Reviewing a nanobody against a DUF1090 domain-containing protein from Pseudomonas

The surface this nanobody covers is a groove between target helices, lined with charge. Acidic glutamates dominate one part of it, lysines sit in another, and small patches of leucine, alanine and valine lie between them. The target is a DUF1090 domain-containing protein from an unclassified Pseudomonas, and the chain shown may be only one domain of it.

Target sequence: MIRQLSLLALLVASTAFSFADSGVSGCAAKRQTLQEKIEIARQHHNPDQVAGLQQALAQVEAHCHDGALQAERQAEIDEARQEIEQREMDLRDALSKGDPDKIAKRQAKLAEARAELEQAEAELAR

Starting nanobody, the first baseline: QVQLVESGGGLVQPGRSLRLSCAASGYISPFRRMAWYRQAPGKQRELVASIDFFGDTNYADSVKGRFTISRDNGKNTVYLQMNSLKPEDTAVYYCNVRFRRYWGQGTQVTVSS

In silico complex, binder last:
């Protein structure tokens, strides 16, 4: 009975993790994810994994503060924006020189930097 | 300054496994994510998997269920277990801290018959 309810709870929790409208974010989300992983590891009789996850949970409880986590996420966003600015300058320089191979390479690097910003912004919401 | 050293690459047949290691020296904030990236010839570098000090993981869709990222905080080392390898996994694999712009040489993984 409880195992079937745990599967249903995992589906609900997976939905809550996957989407920002769940209301669980930051250090609380990290605790919840680790607690779910511990339960799965116990059900699979994996005591080394259980011990490792319990250590990680203890570290979250001792050291995860929403302010410090948010500050690090914001720093990651700022760094990603600086990378985009540099790649945009690189592309403008290549366009001024008219070298098609350089232009294509700089466009790909800019696209890569923009994808990194999108990921950093998604991590802030979590 | 953190130094990261990748190892464990090689030439393997499809369906086989490899385990990559990334040894870090120096301090990394526990809030910064460590990650594996890969770059195949002619393609953009892509994020493969990431993990933070607390064990929160993310995976690219193309590797979910086949690759596992893990971390040993006591050894300051991050691993990538790569199972069921396919030719399209052929790439240079890099370990890095997320959003850090310096890249090492990486470790080559080649999957071919």
């Amino acid at each position: 009975m409880i195992r079937q309810l745990s599967l249903l709870a995992l589906l609900v929790a997976s939905t809550a993790f996957s989407f920002a409208d769940s209301g669980v974010s930051g250090c609380a989300a990290k605790r919840q994810t680790l607690q779910e992983k511990i339960e799965i590891a116990r059900q699979h009789h994996n005591p080394d994994q259980v011990a490792g996850l319990q250590q990680a949970l203890a570290q979250v409880e001792a050291h995860c503060h929403d302010g410090a986590l948010q500050a690090e996420r914001q720093a990651e966003i700022d760094e990603a924006r600086q990378e985009i600015e540099q790649r945009e300058m690189d592309l403008r320089d290549a366009l001024s020189k008219g070298d098609p191979d350089k232009i294509a390479k700089r466009q790909a690097k800019l696209a890569e930097a923009r994808a990194e910003l999108e990921q950093a912004e998604a991590e802030l919401a979590r | 300054q953190v130094q990261l050293v990748e190892s464990g690459g090689g030439l393997v047949q499809p369906g086989r496994s490899l385990r990559l290691s990334c040894a870090a020296s120096g301090y990394i904030s526990p809030f910064r994510r460590m990650a594996w990236y890969r770059q195949a010839p002619g393609k953009q570098r892509e994020l493969v998997a990431s993990i933070d000090f607390f064990g929160d993981t993310n995976y690219a869709d193309s590797v979910k269920g086949r690759f596992t990222i893990s971390r040993d905080n006591g050894k300051n080392t991050v691993y990538l277990q790569m199972n069921s390898l396919k030719p399209e996994d052929t790439a240079v694999y890099y370990c890095n801290v997320r959003f850090r712009r310096y890249w090492g040489q990486g470790t080559q993984v080649t999957v071919s018959s």

Numbering runs sequentially along each chain, so nanobody positions do not follow a standard antibody scheme. Structures and outcomes alike are computed, not measured: each verdict reflects how favorably a model rates the interface, and real binding is unknown.

In the starting model, binder Arg32 and Arg33 in CDR1 and Arg98 in CDR3 form salt bridges with target glutamates. Asp52 and Asp56 in CDR2 pair with target Lys30, while Phe53 and Phe54 supply greasy contact nearby.

The first variant is Phe99→His, in CDR3, and it is expected to reduce affinity. In the baseline, Phe99 packs against target Glu76, Glu116 and Ala120. The model gives no reliable placement for the variant, so its new contacts cannot be read. Perhaps losing the greasier ring costs more here than histidine's polarity returns. The baseline stays.

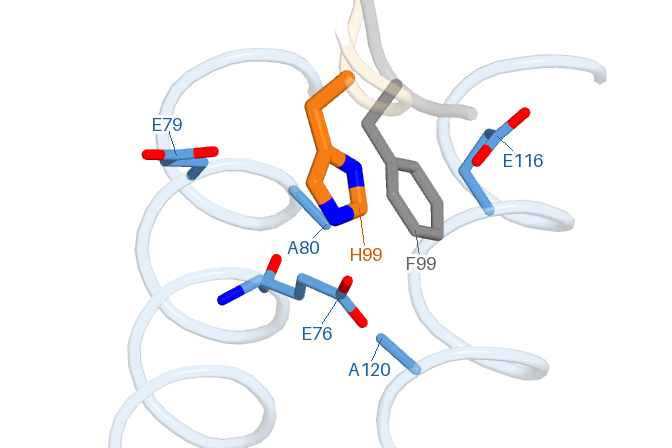
Binder Phe99→His, with the old side chain in gray, the new one in orange and target residues Glu76, Glu79, Ala80, Glu116 and Ala120 in blue. These views use one predicted model apiece and draw its polar contacts as dashes; only those that persist from model to model count as bonds in the text.

Next comes Thr57→Gln, at the edge of CDR2, which is expected to leave affinity about where it was. Both side chains only graze target Lys37. Salt bridges from Arg32 to Glu76 and from Arg45 to Glu112 disappear from the model, yet the prediction hardly moves, and the contacts do not say why. The swap is not kept.

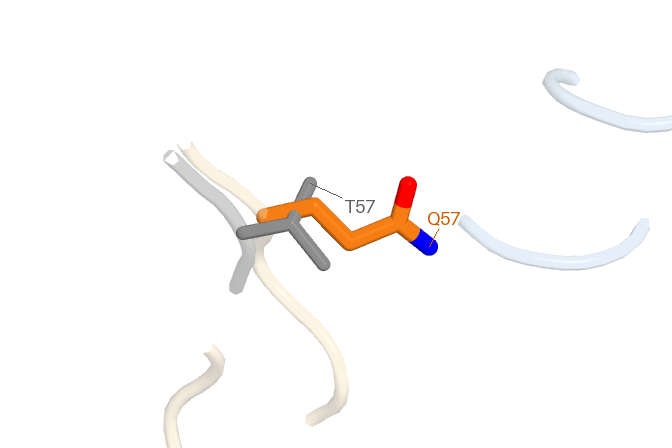
Binder Thr57→Gln, with the old binder laid onto the new pose and no target residue close enough to be drawn.

With Phe54→Arg, also in CDR2, affinity is expected to fall. Phe54 packs on target Lys30, Gln59 and Val60; the arginine variant has no dependable pose. A likely reason is that arginine brings positive charge toward Lys30 and gives up an aromatic surface. Phe54 remains in the baseline.

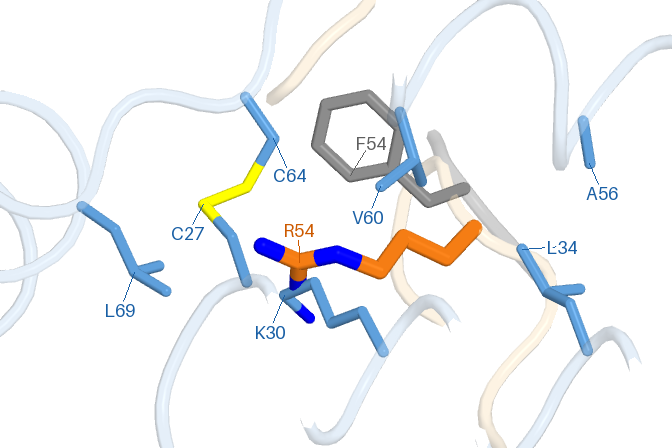
Binder Phe54→Arg laid onto the earlier pose, near target Cys27, Lys30, Leu34, Ala56, Val60, Cys64 and Leu69.

Asp52→Ala is another CDR2 swap expected to reduce affinity. Asp52 forms a salt bridge with target Lys30, whereas alanine has no charge with which to replace it, which may explain the drop. The model is unsure how this variant docks, and the baseline is unchanged.

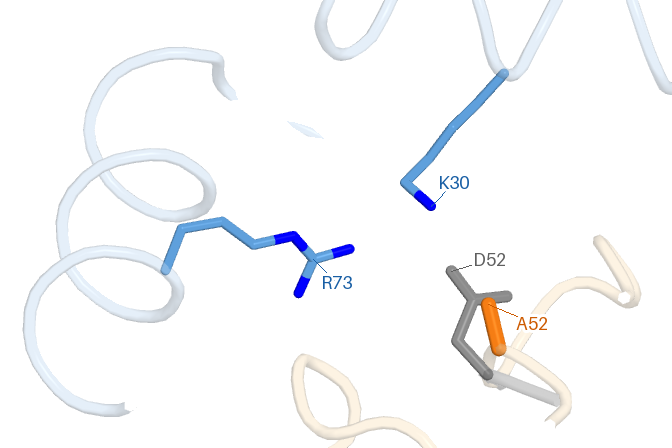
Binder Asp52→Ala laid onto the earlier pose, with target Lys30 and Arg73.

The next variant pairs two neighbors in CDR3, Phe99→His + Arg100→Ser, and is expected to enhance affinity. His99 now packs on target Glu76, Glu116, Gln119 and Ala120 and hydrogen-bonds to Glu116 and Glu123. Arg100 had no steady target contact, and Ser100 merely grazes Glu79. Framework Tyr37 also gains a hydrogen bond to Glu116. Because histidine alone did worse, the serine appears to be what lets it work, possibly by being smaller and uncharged. Both swaps enter the baseline.

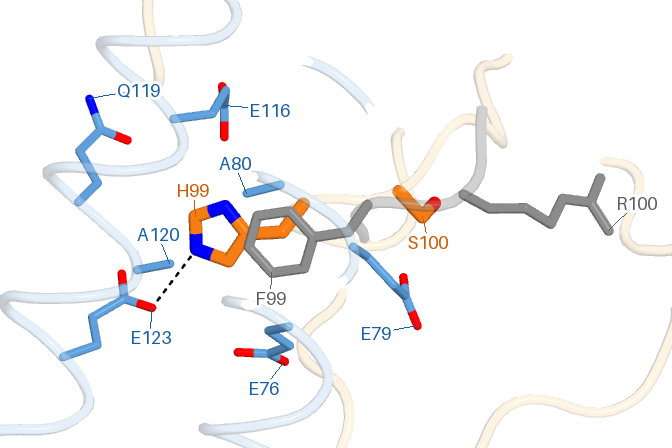
Binder Phe99→His + Arg100→Ser, facing target Glu76, Glu79, Ala80, Glu116, Gln119, Ala120 and Glu123.

From this new baseline, His99→Leu is expected to reduce affinity. Leucine still packs on target Glu76 and Glu116 but loses the contacts with Gln119 and Ala120 and both hydrogen bonds. The plain inference is that a side chain unable to hydrogen-bond is a poor match for these glutamates. His99 is retained.

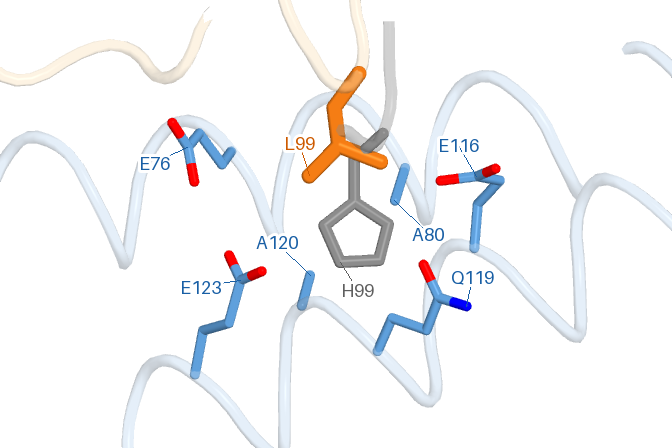
Binder His99→Leu, beside target Glu76, Ala80, Glu116, Gln119, Ala120 and Glu123.

Arg32→Asn + Gly55→Tyr changes CDR1 and CDR2 together, and the pair is expected to reduce affinity. Arg32 packs on target Glu72 and Glu76 and forms salt bridges with Glu72, Glu76 and Glu79; Gly55 only brushes Leu34. Neither new side chain can be placed with confidence. Asparagine cannot replace arginine's charge, which may matter, but the pair does not show which swap is at fault. Neither is adopted.

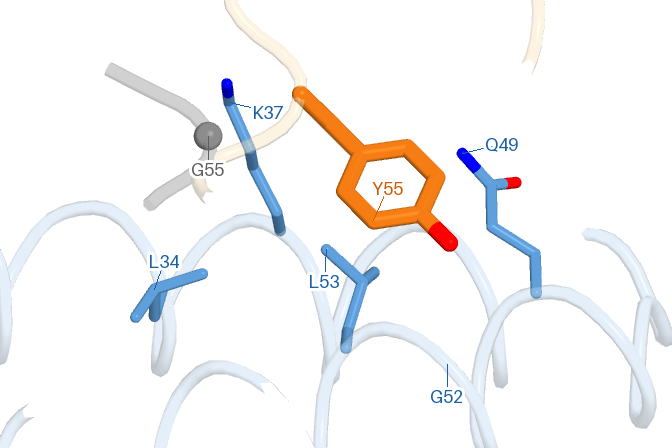
Binder Gly55→Tyr from the paired variant, near target Leu34, Lys37, Gln49, Gly52 and Leu53.

Ser100→His returns to CDR3, and it too is expected to reduce affinity. Ser100's light touch on target Glu79 is lost, and His100 finds no lasting partner. Nearby, His99 loses its packing on Gln119 and its hydrogen bond to Glu123, while Arg32 no longer packs on Glu72. A bulkier residue may disturb its neighbors. Serine stays in the baseline.

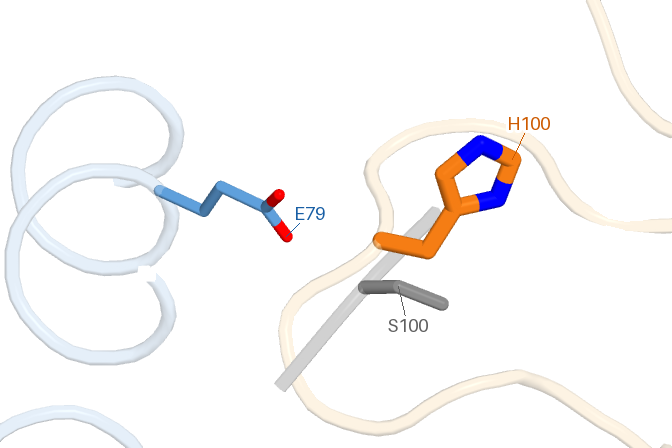
Binder Ser100→His, with target Glu79.

Phe31→Ile + His99→Tyr, joining CDR1 and CDR3, is expected to bring no clear change in affinity. Phe31 packs on target Cys64, Ala68, Leu69 and Glu72, but Ile31 keeps no steady contact. Tyr99 packs on Glu116 and Gln119 without histidine's hydrogen bonds. The whole pose shifts, with Ser100 gaining a hydrogen bond to Glu116 and Arg98 a salt bridge with Glu79. Gains may offset losses, though the two swaps cannot be separated. The baseline carries on without them.

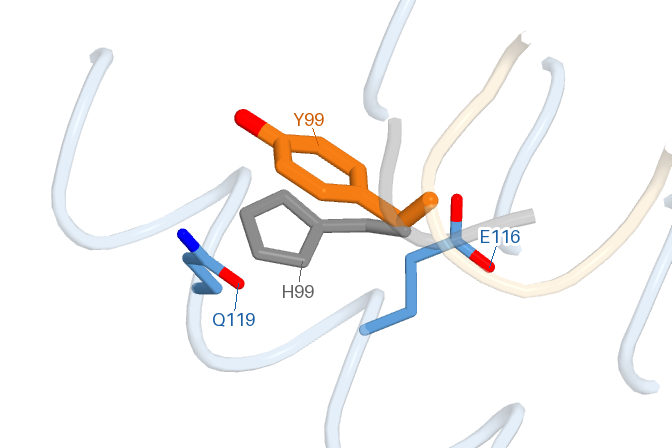
Binder His99→Tyr from the paired variant, with the old binder laid onto the new pose and target Glu116 and Gln119 shown.

Phe54→Arg is tried again, now on the improved baseline, and is expected to reduce affinity sharply. Here Phe54 packs on target Lys30, Gln59, Val60 and Cys64, and again the arginine variant lacks a trustworthy pose. The earlier inference still fits: positive charge is poorly suited to a spot beside Lys30. Phenylalanine is kept.

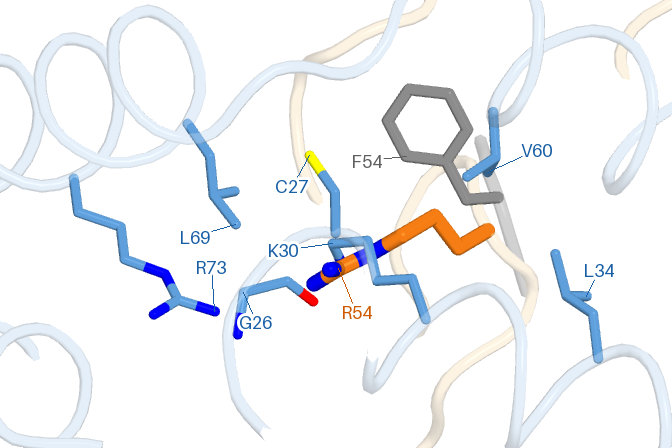
Binder Phe54→Arg laid onto the earlier pose, near target Gly26, Cys27, Lys30, Leu34, Val60, Leu69 and Arg73.

Arg33→Glu + Phe53→Ile, in CDR1 and CDR2, is also expected to reduce affinity by a wide margin. In this baseline, Arg33 lies near the like-charged target residues Lys30 and Arg73, and Phe53 just reaches Gln59. Those contacts do not explain so large a loss, the variant's own pose is uncertain, and the blame cannot be divided. The baseline holds.

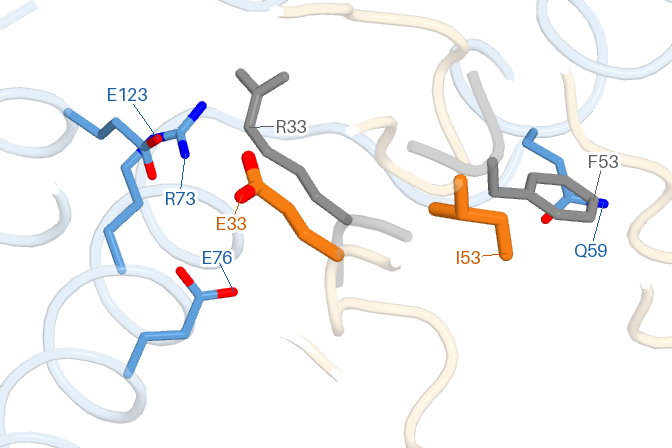
Binder Arg33→Glu + Phe53→Ile, with target Gln59, Arg73, Glu76 and Glu123.

Arg98→Lys, in CDR3, is expected to make little difference to affinity. Arg98 has salt bridges with target Glu116 and Glu123 and a hydrogen bond to Gln119; Lys98 keeps all but the Glu123 bridge. Retaining the positive charge probably preserves most of what matters. With no gain to bank, arginine stays.

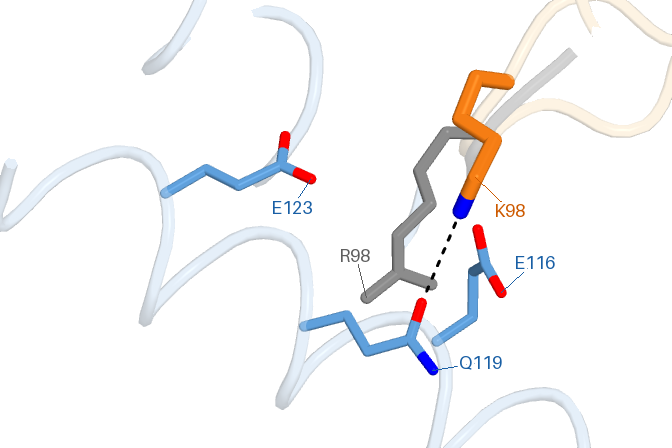
Binder Arg98→Lys, facing target Glu116, Gln119 and Glu123.

Two adjacent CDR2 residues change in Gly55→Tyr + Asp56→Leu, and this variant is expected to enhance affinity greatly. Tyr55 packs on target Ala56, where Gly55 barely met Leu34. Leu56 gives up Asp56's salt bridge with Lys30 but packs on Lys30, Thr33 and Leu34. Added greasy surface is a reasonable explanation, although the pair does not reveal each residue's share. Both swaps join the baseline.

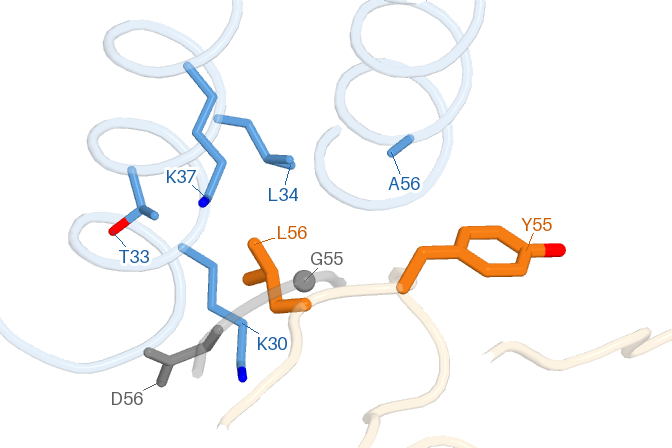
Binder Gly55→Tyr + Asp56→Leu, against target Lys30, Thr33, Leu34, Lys37 and Ala56.

Ser29→Ile + Leu56→Ile follows, and is expected to reduce affinity severely. Ser29, in CDR1, lightly touches target Glu72, while Leu56 makes the packing just described. The variant's pose cannot be trusted. Isoleucine is as greasy as leucine but differently branched, so shape may matter at 56; equally, the loss of a polar residue at 29 may be responsible. The baseline is left alone.

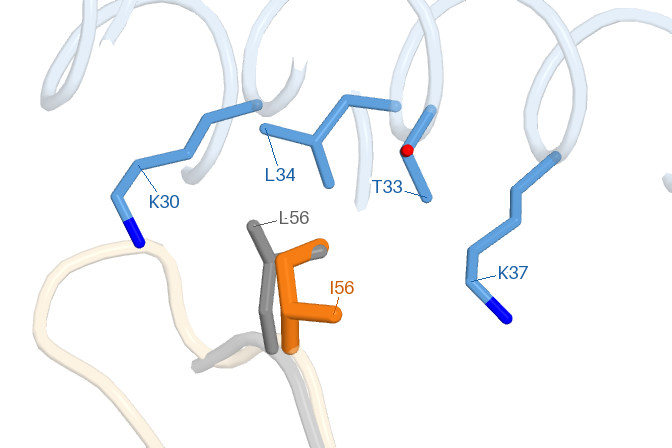
Binder Leu56→Ile from the paired variant, laid onto the earlier pose near target Lys30, Thr33, Leu34 and Lys37.

Tested alone, His99→Tyr is expected to reduce affinity. Tyr99 still packs on target Glu76, Gln119 and Ala120, adds Glu116, and hydrogen-bonds to Glu123 and the backbone of Ala120. However, His99's hydrogen bond to Glu116 goes, as do those from Tyr37 to Glu116 and Arg98 to Gln119. Losing this polar network may outweigh the added contact. Histidine remains.

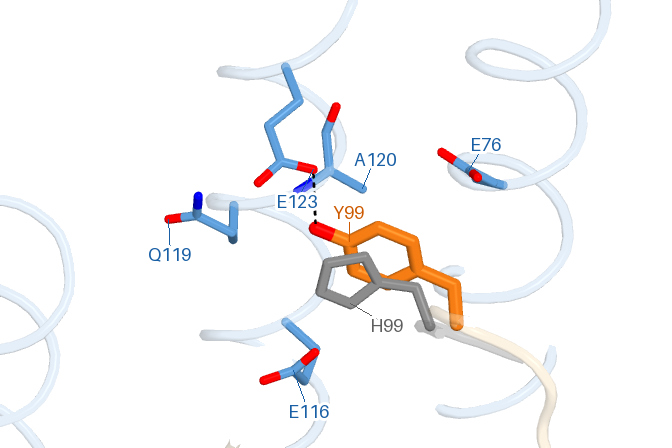
Binder His99→Tyr, with target Glu76, Glu116, Gln119, Ala120 and Glu123.

Asp52→Gln + Arg98→Asn is expected to reduce affinity by a large amount. Asp52 pairs with target Lys30; Arg98 bridges Glu116 and Glu123 and hydrogen-bonds to Gln119. Both replacements are polar but uncharged, so lost charge pairing is the likely cause, with the shares unknown and no firm pose to inspect. Neither swap is carried forward.

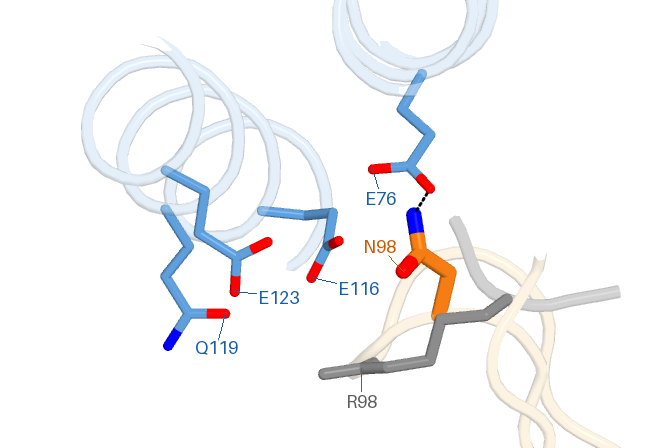
Binder Arg98→Asn from the paired variant, near target Glu76, Glu116, Gln119 and Glu123.

Arg32→Tyr, in CDR1, is expected to enhance affinity. This is surprising from the contacts: Arg32 packs on target Glu72 and Glu76 and bridges Glu72, Glu76 and Glu79, while Tyr32 has no steady partner. The pose shifts, however. Ser29 gains a hydrogen bond to Glu72, the backbone of Arg45 gains one to Glu112, and Phe31 trades Ala68, Leu69 and Glu72 for His63. These changes do not fully account for the gain. Tyr32 enters the baseline.

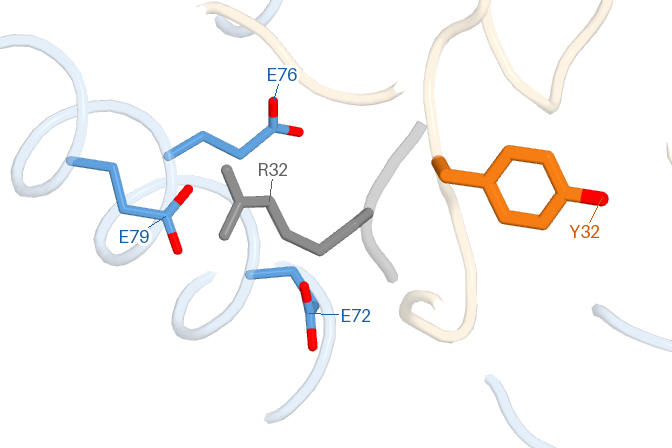
Binder Arg32→Tyr, with target Glu72, Glu76 and Glu79.

This last baseline is the best design overall, with a confidently predicted interface and a much stronger expected affinity than the starting nanobody. It carries Arg32→Tyr, Gly55→Tyr, Asp56→Leu, Phe99→His and Arg100→Ser.

Best design: QVQLVESGGGLVQPGRSLRLSCAASGYISPFYRMAWYRQAPGKQRELVASIDFFYLTNYADSVKGRFTISRDNGKNTVYLQMNSLKPEDTAVYYCNVRHSRYWGQGTQVTVSS

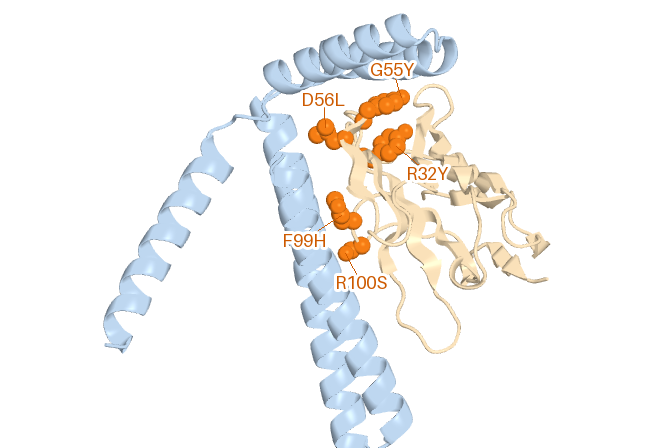
The whole complex, with the target in pale blue, the nanobody in pale orange and the side chains that differ from the start as orange spheres.

What this target wants, as far as the predictions go, is a binder that matches both its charges and its greasy patches. For the glutamates, they favor positive charge at 98: lysine roughly matches arginine, while asparagine appears only in a losing pair. In the best model, Arg98 bridges target Glu72 and Glu79, Arg33 bridges Glu123, and Arg101 bridges Glu79. Arginine at 32 is not essential, since tyrosine does better there.

At 99, the predictions favor histidine, which can both pack and hydrogen-bond, provided that a small serine sits at 100. Histidine beside Arg100 does worse, as do leucine or tyrosine at 99 and histidine at 100 in the later baseline.

In CDR2, they favor an aromatic residue at 54, and arginine there is the clearest thing to avoid, having failed in two baselines. In the best model, Phe54 packs on Lys30, Val60 and Leu69. Tyrosine at 55 with leucine at 56 is favored as a pair; Tyr55 packs on Lys37 and Leu53, while Leu56 now meets Arg126. Isoleucine at 56 is doubtful, having been tested only alongside a change at 29. Asp52 is worth keeping, since alanine does worse, but its pairing with Lys30 is absent from the best model, so its role there is less certain.